Q: An arginine sits on one strand of this site, with aromatic and greasy side chains on the strands nearby. The target is a YwqK family antitoxin from a Bacteroidales bacterium: MIKYSVFLFLSFTMVLTACTQNITVSIDAIETKDNIAYLKGSDLPFTGKAMAYFPDGKPSLEISYVNGKETGISRIWYANGNLRTESEMFEGKIHGKYIEYYENGKIAAEVTYDNDYMNGPCTRYYENGKIKEQGQYEHCREHGWWIYYFENGQKQAEGEYDRANKVGEWKEWDEKGQLKTPNSEKSIGPKS

The starting design is a 64-residue minibinder: MKEPFTKEEIIEAVDKFLEENKDDKNLTFDKFKEYAKEKYDKYLNTYPTRLAQKLIAIYVQKKQ

How do they meet?

A: The binder's second helix faces that arginine, the target's Arg84, while its third helix lies across the strands. Every structure and effect here is a prediction, with no binding measurements behind it. Swaps are always in the binder, and each mutant is compared with the parent, the best design so far.

Q: What do glutamine 53 to valine and lysine 62 to tyrosine do to the interaction?

A: They are predicted to loosen it greatly. In the parent's third helix, Gln53 rests on the target's Ile76 and Lys62 grazes its Asp28. The mutant has no reliable pose, so the cause is unclear.

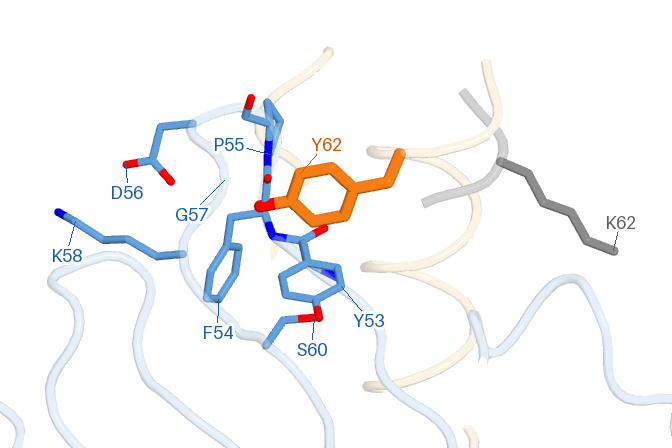
Lysine 62 to tyrosine, overlaid on the parent's pose near the target's Tyr53 and Pro55, with the old side chain gray, the new orange and the target blue. Throughout, dashed lines are the polar contacts of just the one model drawn; the description keeps to bonds found in a majority of the models.

Q: How would alanine 57 to phenylalanine, with glutamine 64 to arginine, change things?

A: Predicted binding would hardly move. Ala57 meets only the target's Leu61, whereas the ring also reaches Phe54, Ser60 and Ile76. Arg64, at the binder's tip, keeps the old contacts. Losing touch with the target's Arg84 may offset the added packing.

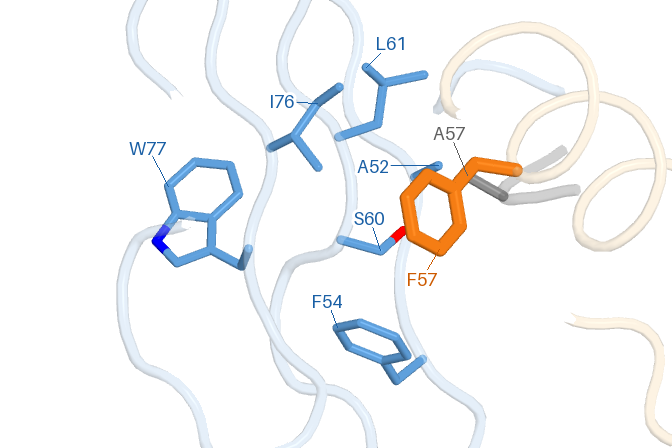
Alanine 57 to phenylalanine beside the target's Phe54, Leu61 and Ile76.

Q: Would phenylalanine 29 to tyrosine, aspartate 30 to valine and glutamine 61 to leucine hurt the grip?

A: Yes, severely, in the prediction, and no trustworthy pose emerges. Valine cannot replace Asp30's salt bridge to the target's Arg84, nor leucine Gln61's hydrogen bonds to the target's Ser26 and Tyr53 backbone. Either loss could matter.

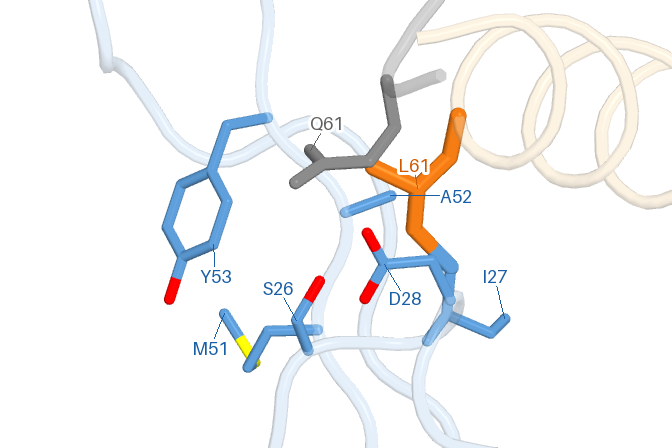
Glutamine 61 to leucine near the target's Ser26, Asp28 and Tyr53.

Q: Is phenylalanine 29 to tyrosine, with aspartate 30 to glutamate and glutamine 53 to alanine, an improvement?

A: No, it is computed to be on par. Tyr29 still leans on the target's Arg84, and Ala53 on its Ile76. Glu30 preserves the salt bridge and also touches the target's Tyr78.

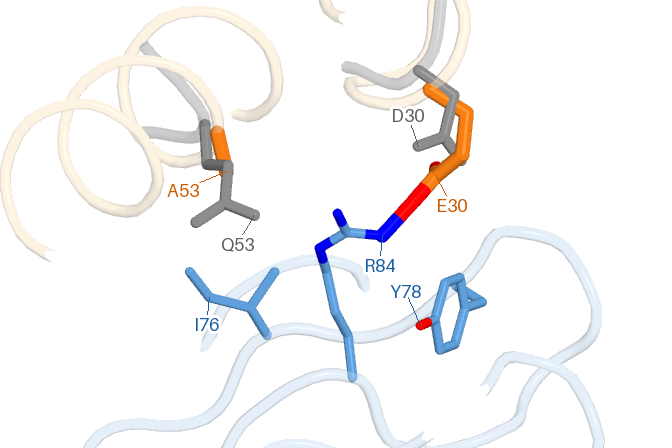
Aspartate 30 to glutamate and glutamine 53 to alanine, with the target's Ile76, Tyr78 and Arg84.

Q: Do aspartate 30 to glutamate, proline 48 to asparagine and glutamine 61 to histidine give the target a stronger partner?

A: Yes, a stronger one in the model, and it becomes the parent. His61 keeps glutamine's hydrogen bonds and adds one to the target's Asp28, while Glu30 holds the salt bridge. Position 48 makes no lasting contact, though removing proline might steady the third helix. No swap can take sole credit.

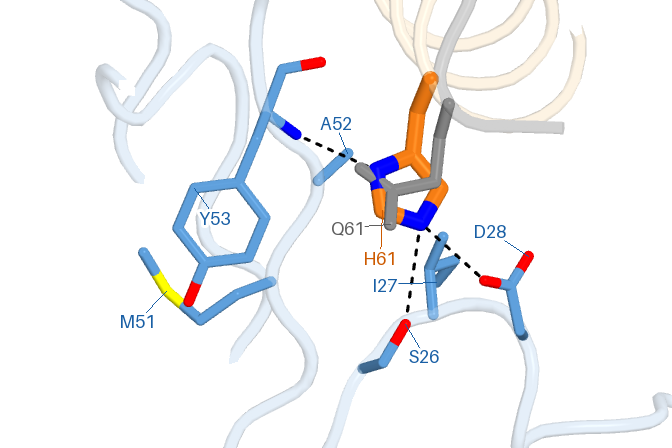
Glutamine 61 to histidine among the target's Ser26, Asp28 and Tyr53.

Q: Is threonine 46 to tryptophan, with arginine 50 to tyrosine, a gain or a loss?

A: A predicted loss. Both rings add packing along the third helix, but Thr46's hydrogen bond to the target's Tyr113 disappears. Arg50's salt bridge to the target's Glu70 also becomes a mere hydrogen bond.

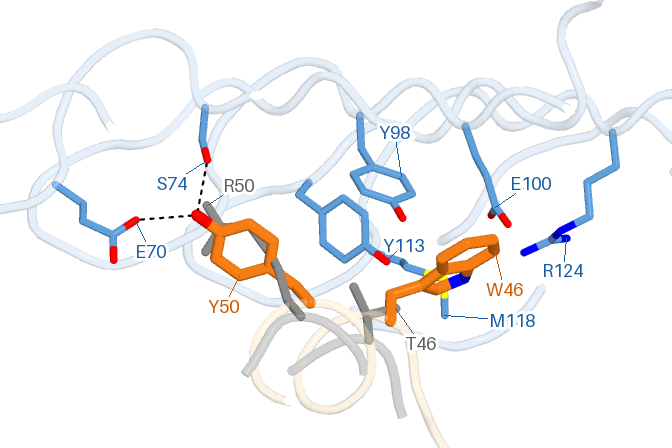
Threonine 46 to tryptophan and arginine 50 to tyrosine near the target's Glu70, Tyr98 and Tyr113.

Q: What do lysine 7 to arginine, arginine 50 to glutamate and lysine 62 to arginine do?

A: They loosen the modelled interaction. Position 7, in the first helix, stays off the target. Arg62 gains a salt bridge to the target's Asp28, but Glu50 abandons the target's Glu70 for Ser87 and Tyr98. That charge reversal plausibly outweighs the gain.

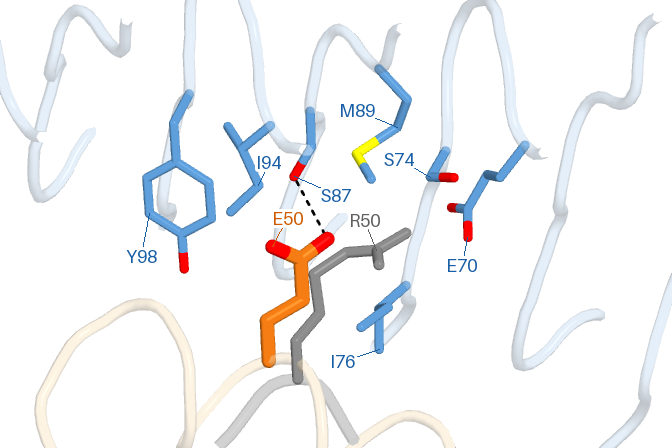
Arginine 50 to glutamate near the target's Glu70, Ser87 and Tyr98.

Q: How would histidine 61 to glutamine, with glutamine 64 to valine, change the interaction?

A: It would be expected to weaken sharply. Gln61 gives up the hydrogen bond to the target's Asp28. Position 64 only brushes the target before and after, so the contacts hardly explain so large a drop.

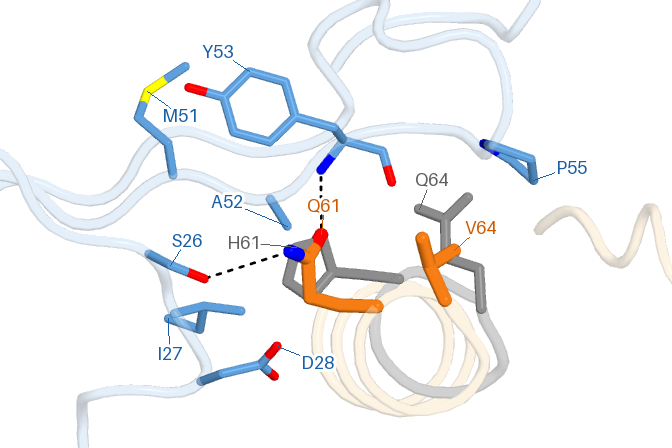
Histidine 61 to glutamine and glutamine 64 to valine, with the target's Asp28, Tyr53 and Pro55.

Q: Would phenylalanine 29 to tyrosine and glutamine 53 to alanine hurt the grip now?

A: No, they are predicted to improve it, and this mutant becomes the parent. Tyr29 settles against the target's Arg84, which phenylalanine only skimmed here, and Ala53 still meets its Ile76. The backbone at binder Thr46 and Tyr47 gains hydrogen bonds to the target's Tyr98 and Tyr113, perhaps because alanine lets the helix sit closer. These swaps made no difference earlier, so Asn48 or His61 may influence their effect.

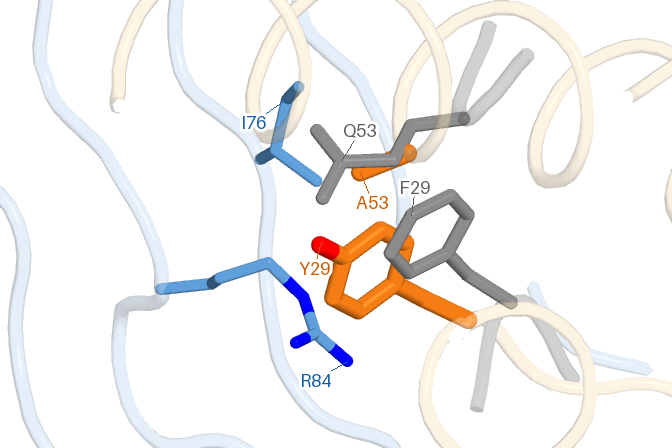
Phenylalanine 29 to tyrosine and glutamine 53 to alanine, with the target's Arg84 and Ile76.

Q: Is histidine 61 to tryptophan, with glutamine 64 to leucine, an improvement?

A: No, it is a long step backward in the prediction. Trp61 packs broadly but loses the hydrogen bond to the target's Asp28. Both positions also stop bonding to the target's Tyr53 backbone, which greasy contact apparently cannot make up for.

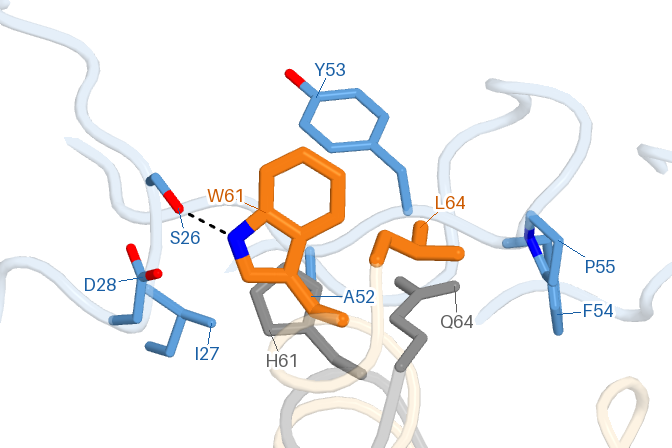
Histidine 61 to tryptophan and glutamine 64 to leucine beside the target's Asp28, Tyr53 and Pro55.

Q: Do glutamate 30 to aspartate, threonine 46 to tryptophan and histidine 61 to tryptophan make a stronger partner?

A: No, a weaker one, as modelled. Asp30 keeps the salt bridge, and Trp46 spreads toward the target's Met118 and Arg124 and bonds to its Glu100. However, hydrogen bonds to the target's Tyr113, Asp28 and Tyr53 backbone vanish, which may cost more.

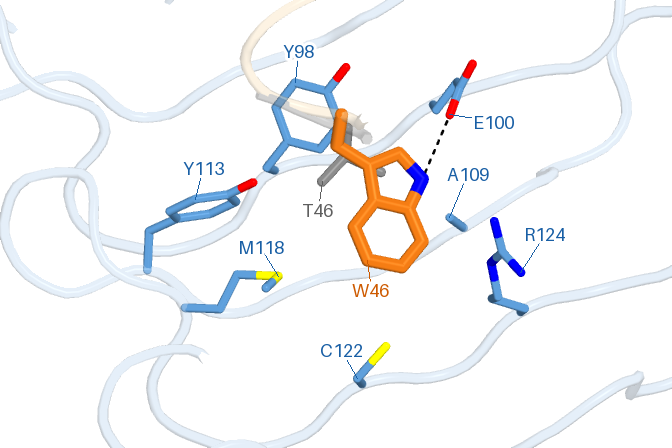
Threonine 46 to tryptophan among the target's Tyr98, Glu100, Tyr113 and Met118.

Q: Is tyrosine 47 to valine, with threonine 49 to tyrosine, a gain or a loss?

A: Neither; the prediction is a wash. Val47 keeps the target's Asp116 but lets go of Ile94 and Tyr113. Tyr49 hydrogen-bonds to the target's Arg84 and lies against Thr85 and Glu100, where threonine did little. The changes may cancel.

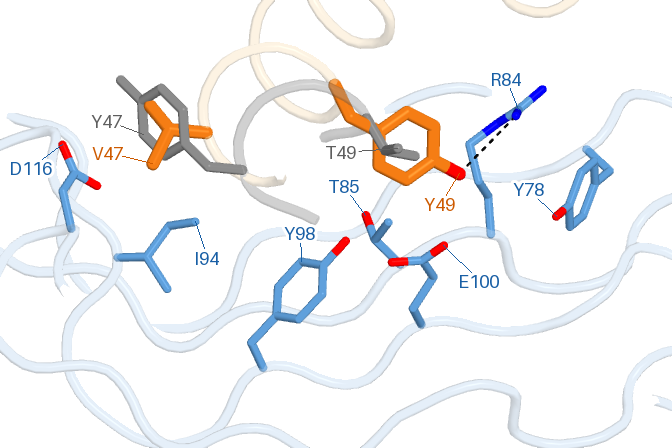
Tyrosine 47 to valine and threonine 49 to tyrosine, with the target's Arg84, Ile94 and Asp116.

Q: What do threonine 49 to asparagine and alanine 57 to leucine do?

A: They loosen the computed interaction. Asn49 remains marginal. Leu57 reaches the target's Phe54 and Ser60, while binder Ala53 slips off the target's Ile76. Bulk alone is a doubtful explanation, since phenylalanine was tolerated at 57 earlier.

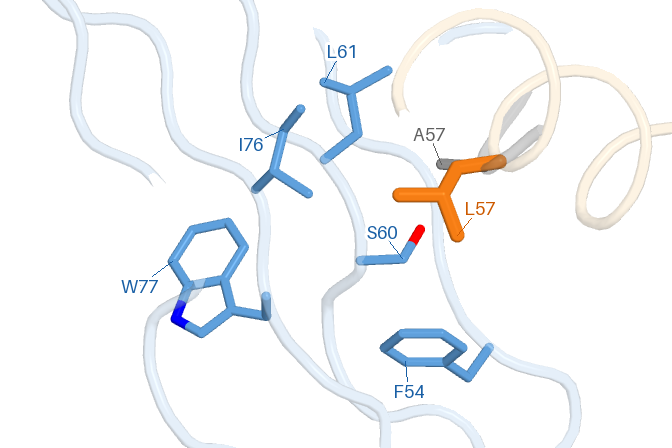
Alanine 57 to leucine beside the target's Phe54, Ser60 and Ile76.

Q: How would glutamate 30 to lysine, with lysine 54 to arginine, change binding?

A: It would weaken greatly, by prediction. Arg54 retains lysine's salt bridge to the target's Glu70 and adds Ile63 and Ser74. Lys30 loses the bridge to the target's Arg84, making that charge reversal the likelier cause.

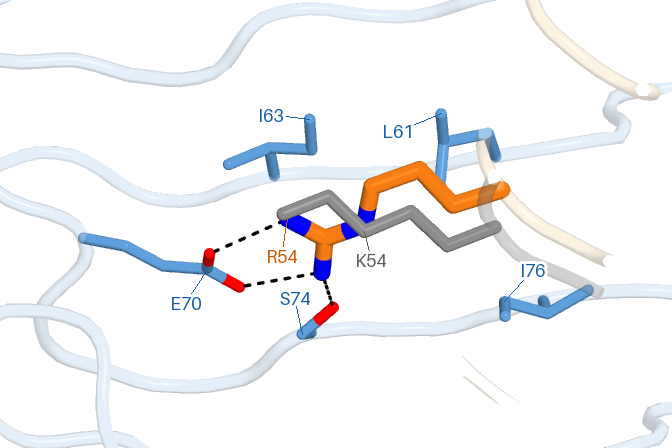
Lysine 54 to arginine near the target's Ile63, Glu70 and Ser74.

Q: Would arginine 50 to tyrosine and histidine 61 to lysine hurt the grip?

A: Yes, predicted binding weakens. Tyr50 packs well but forfeits arginine's links to the target's Glu70 and Ser74. Lys61 forms a salt bridge with the target's Asp28, yet drops the hydrogen bonds to Ser26 and the Tyr53 backbone.

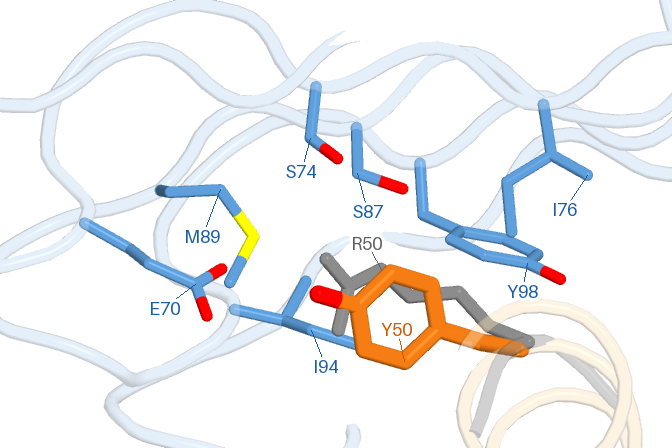
Arginine 50 to tyrosine among the target's Glu70, Met89 and Tyr98.

Q: Is methionine 1 to phenylalanine, with tyrosine 29 to lysine, an improvement?

A: No, the model makes it a large step backward. The binder's first residue scarcely meets the target anyway. Lys29 replaces a ring against the target's Arg84 with a positive charge, so repulsion is a reasonable inference.

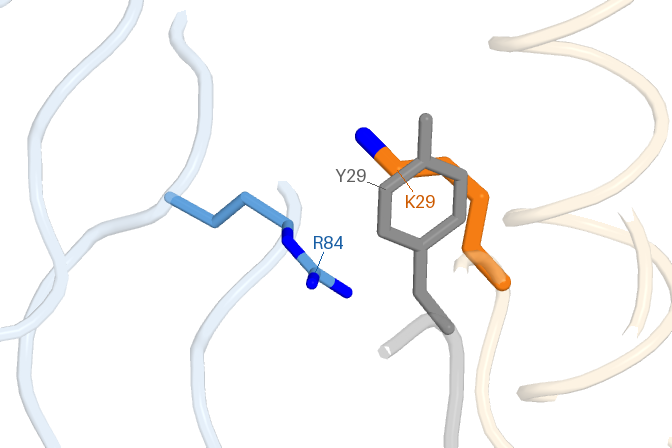
Tyrosine 29 to lysine beside the target's Arg84.

Q: Do methionine 1 to glutamine, arginine 50 to valine and lysine 54 to arginine make a stronger partner?

A: No, a weaker one is predicted. Gln1 stays clear of the target, and Arg54 again adds the target's Ile63 and Ser74. Short, uncharged Val50 loses the bridge to the target's Glu70 and most of its packing, probably the main cost.

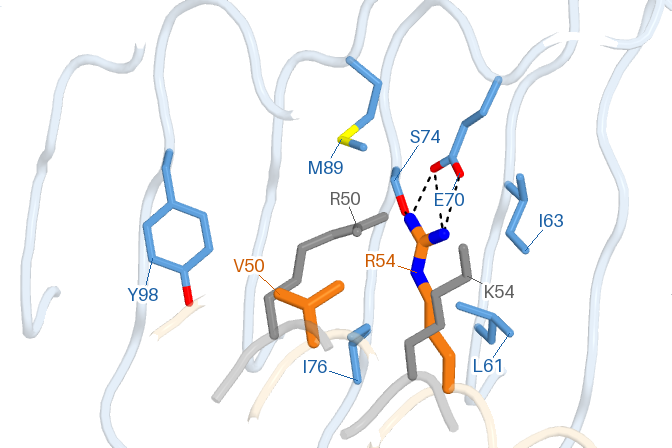
Arginine 50 to valine and lysine 54 to arginine, with the target's Glu70, Ser74 and Met89.

Q: Which design is best overall?

A: The parent carrying Tyr29, Glu30, Asn48, Ala53 and His61. It has a confidently modelled interface and is predicted to bind far better than the start: MKEPFTKEEIIEAVDKFLEENKDDKNLTYEKFKEYAKEKYDKYLNTYNTRLAAKLIAIYVHKKQ

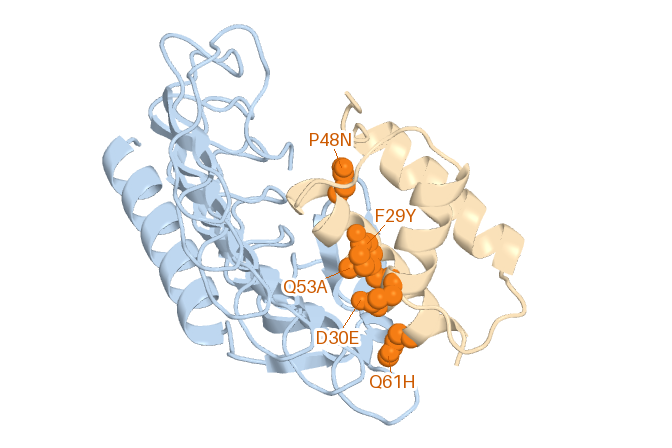
The final complex, with the target pale blue, the binder pale orange and side chains that differ from the start as orange spheres.

Q: What does this target want from a binder?

A: The predictions favor an aromatic ring at binder position 29 and an acid at 30, both facing the target's Arg84. Along the third helix, they favor Thr46 and Tyr47 against the target's Tyr98 and Tyr113, Arg50 and Lys54 paired with its Glu70, and a small Ala53 over its Ile76. At the far end, they favor His61 bonding to the target's Ser26, Asp28 and Tyr53 backbone, with a polar residue at 64.

They disfavor positive charge at 29 or 30, replacing Arg50, and trading hydrogen bonds at 46, 61 or 64 for greasy contact. Because the swaps come in groups, each single-position preference remains an inference.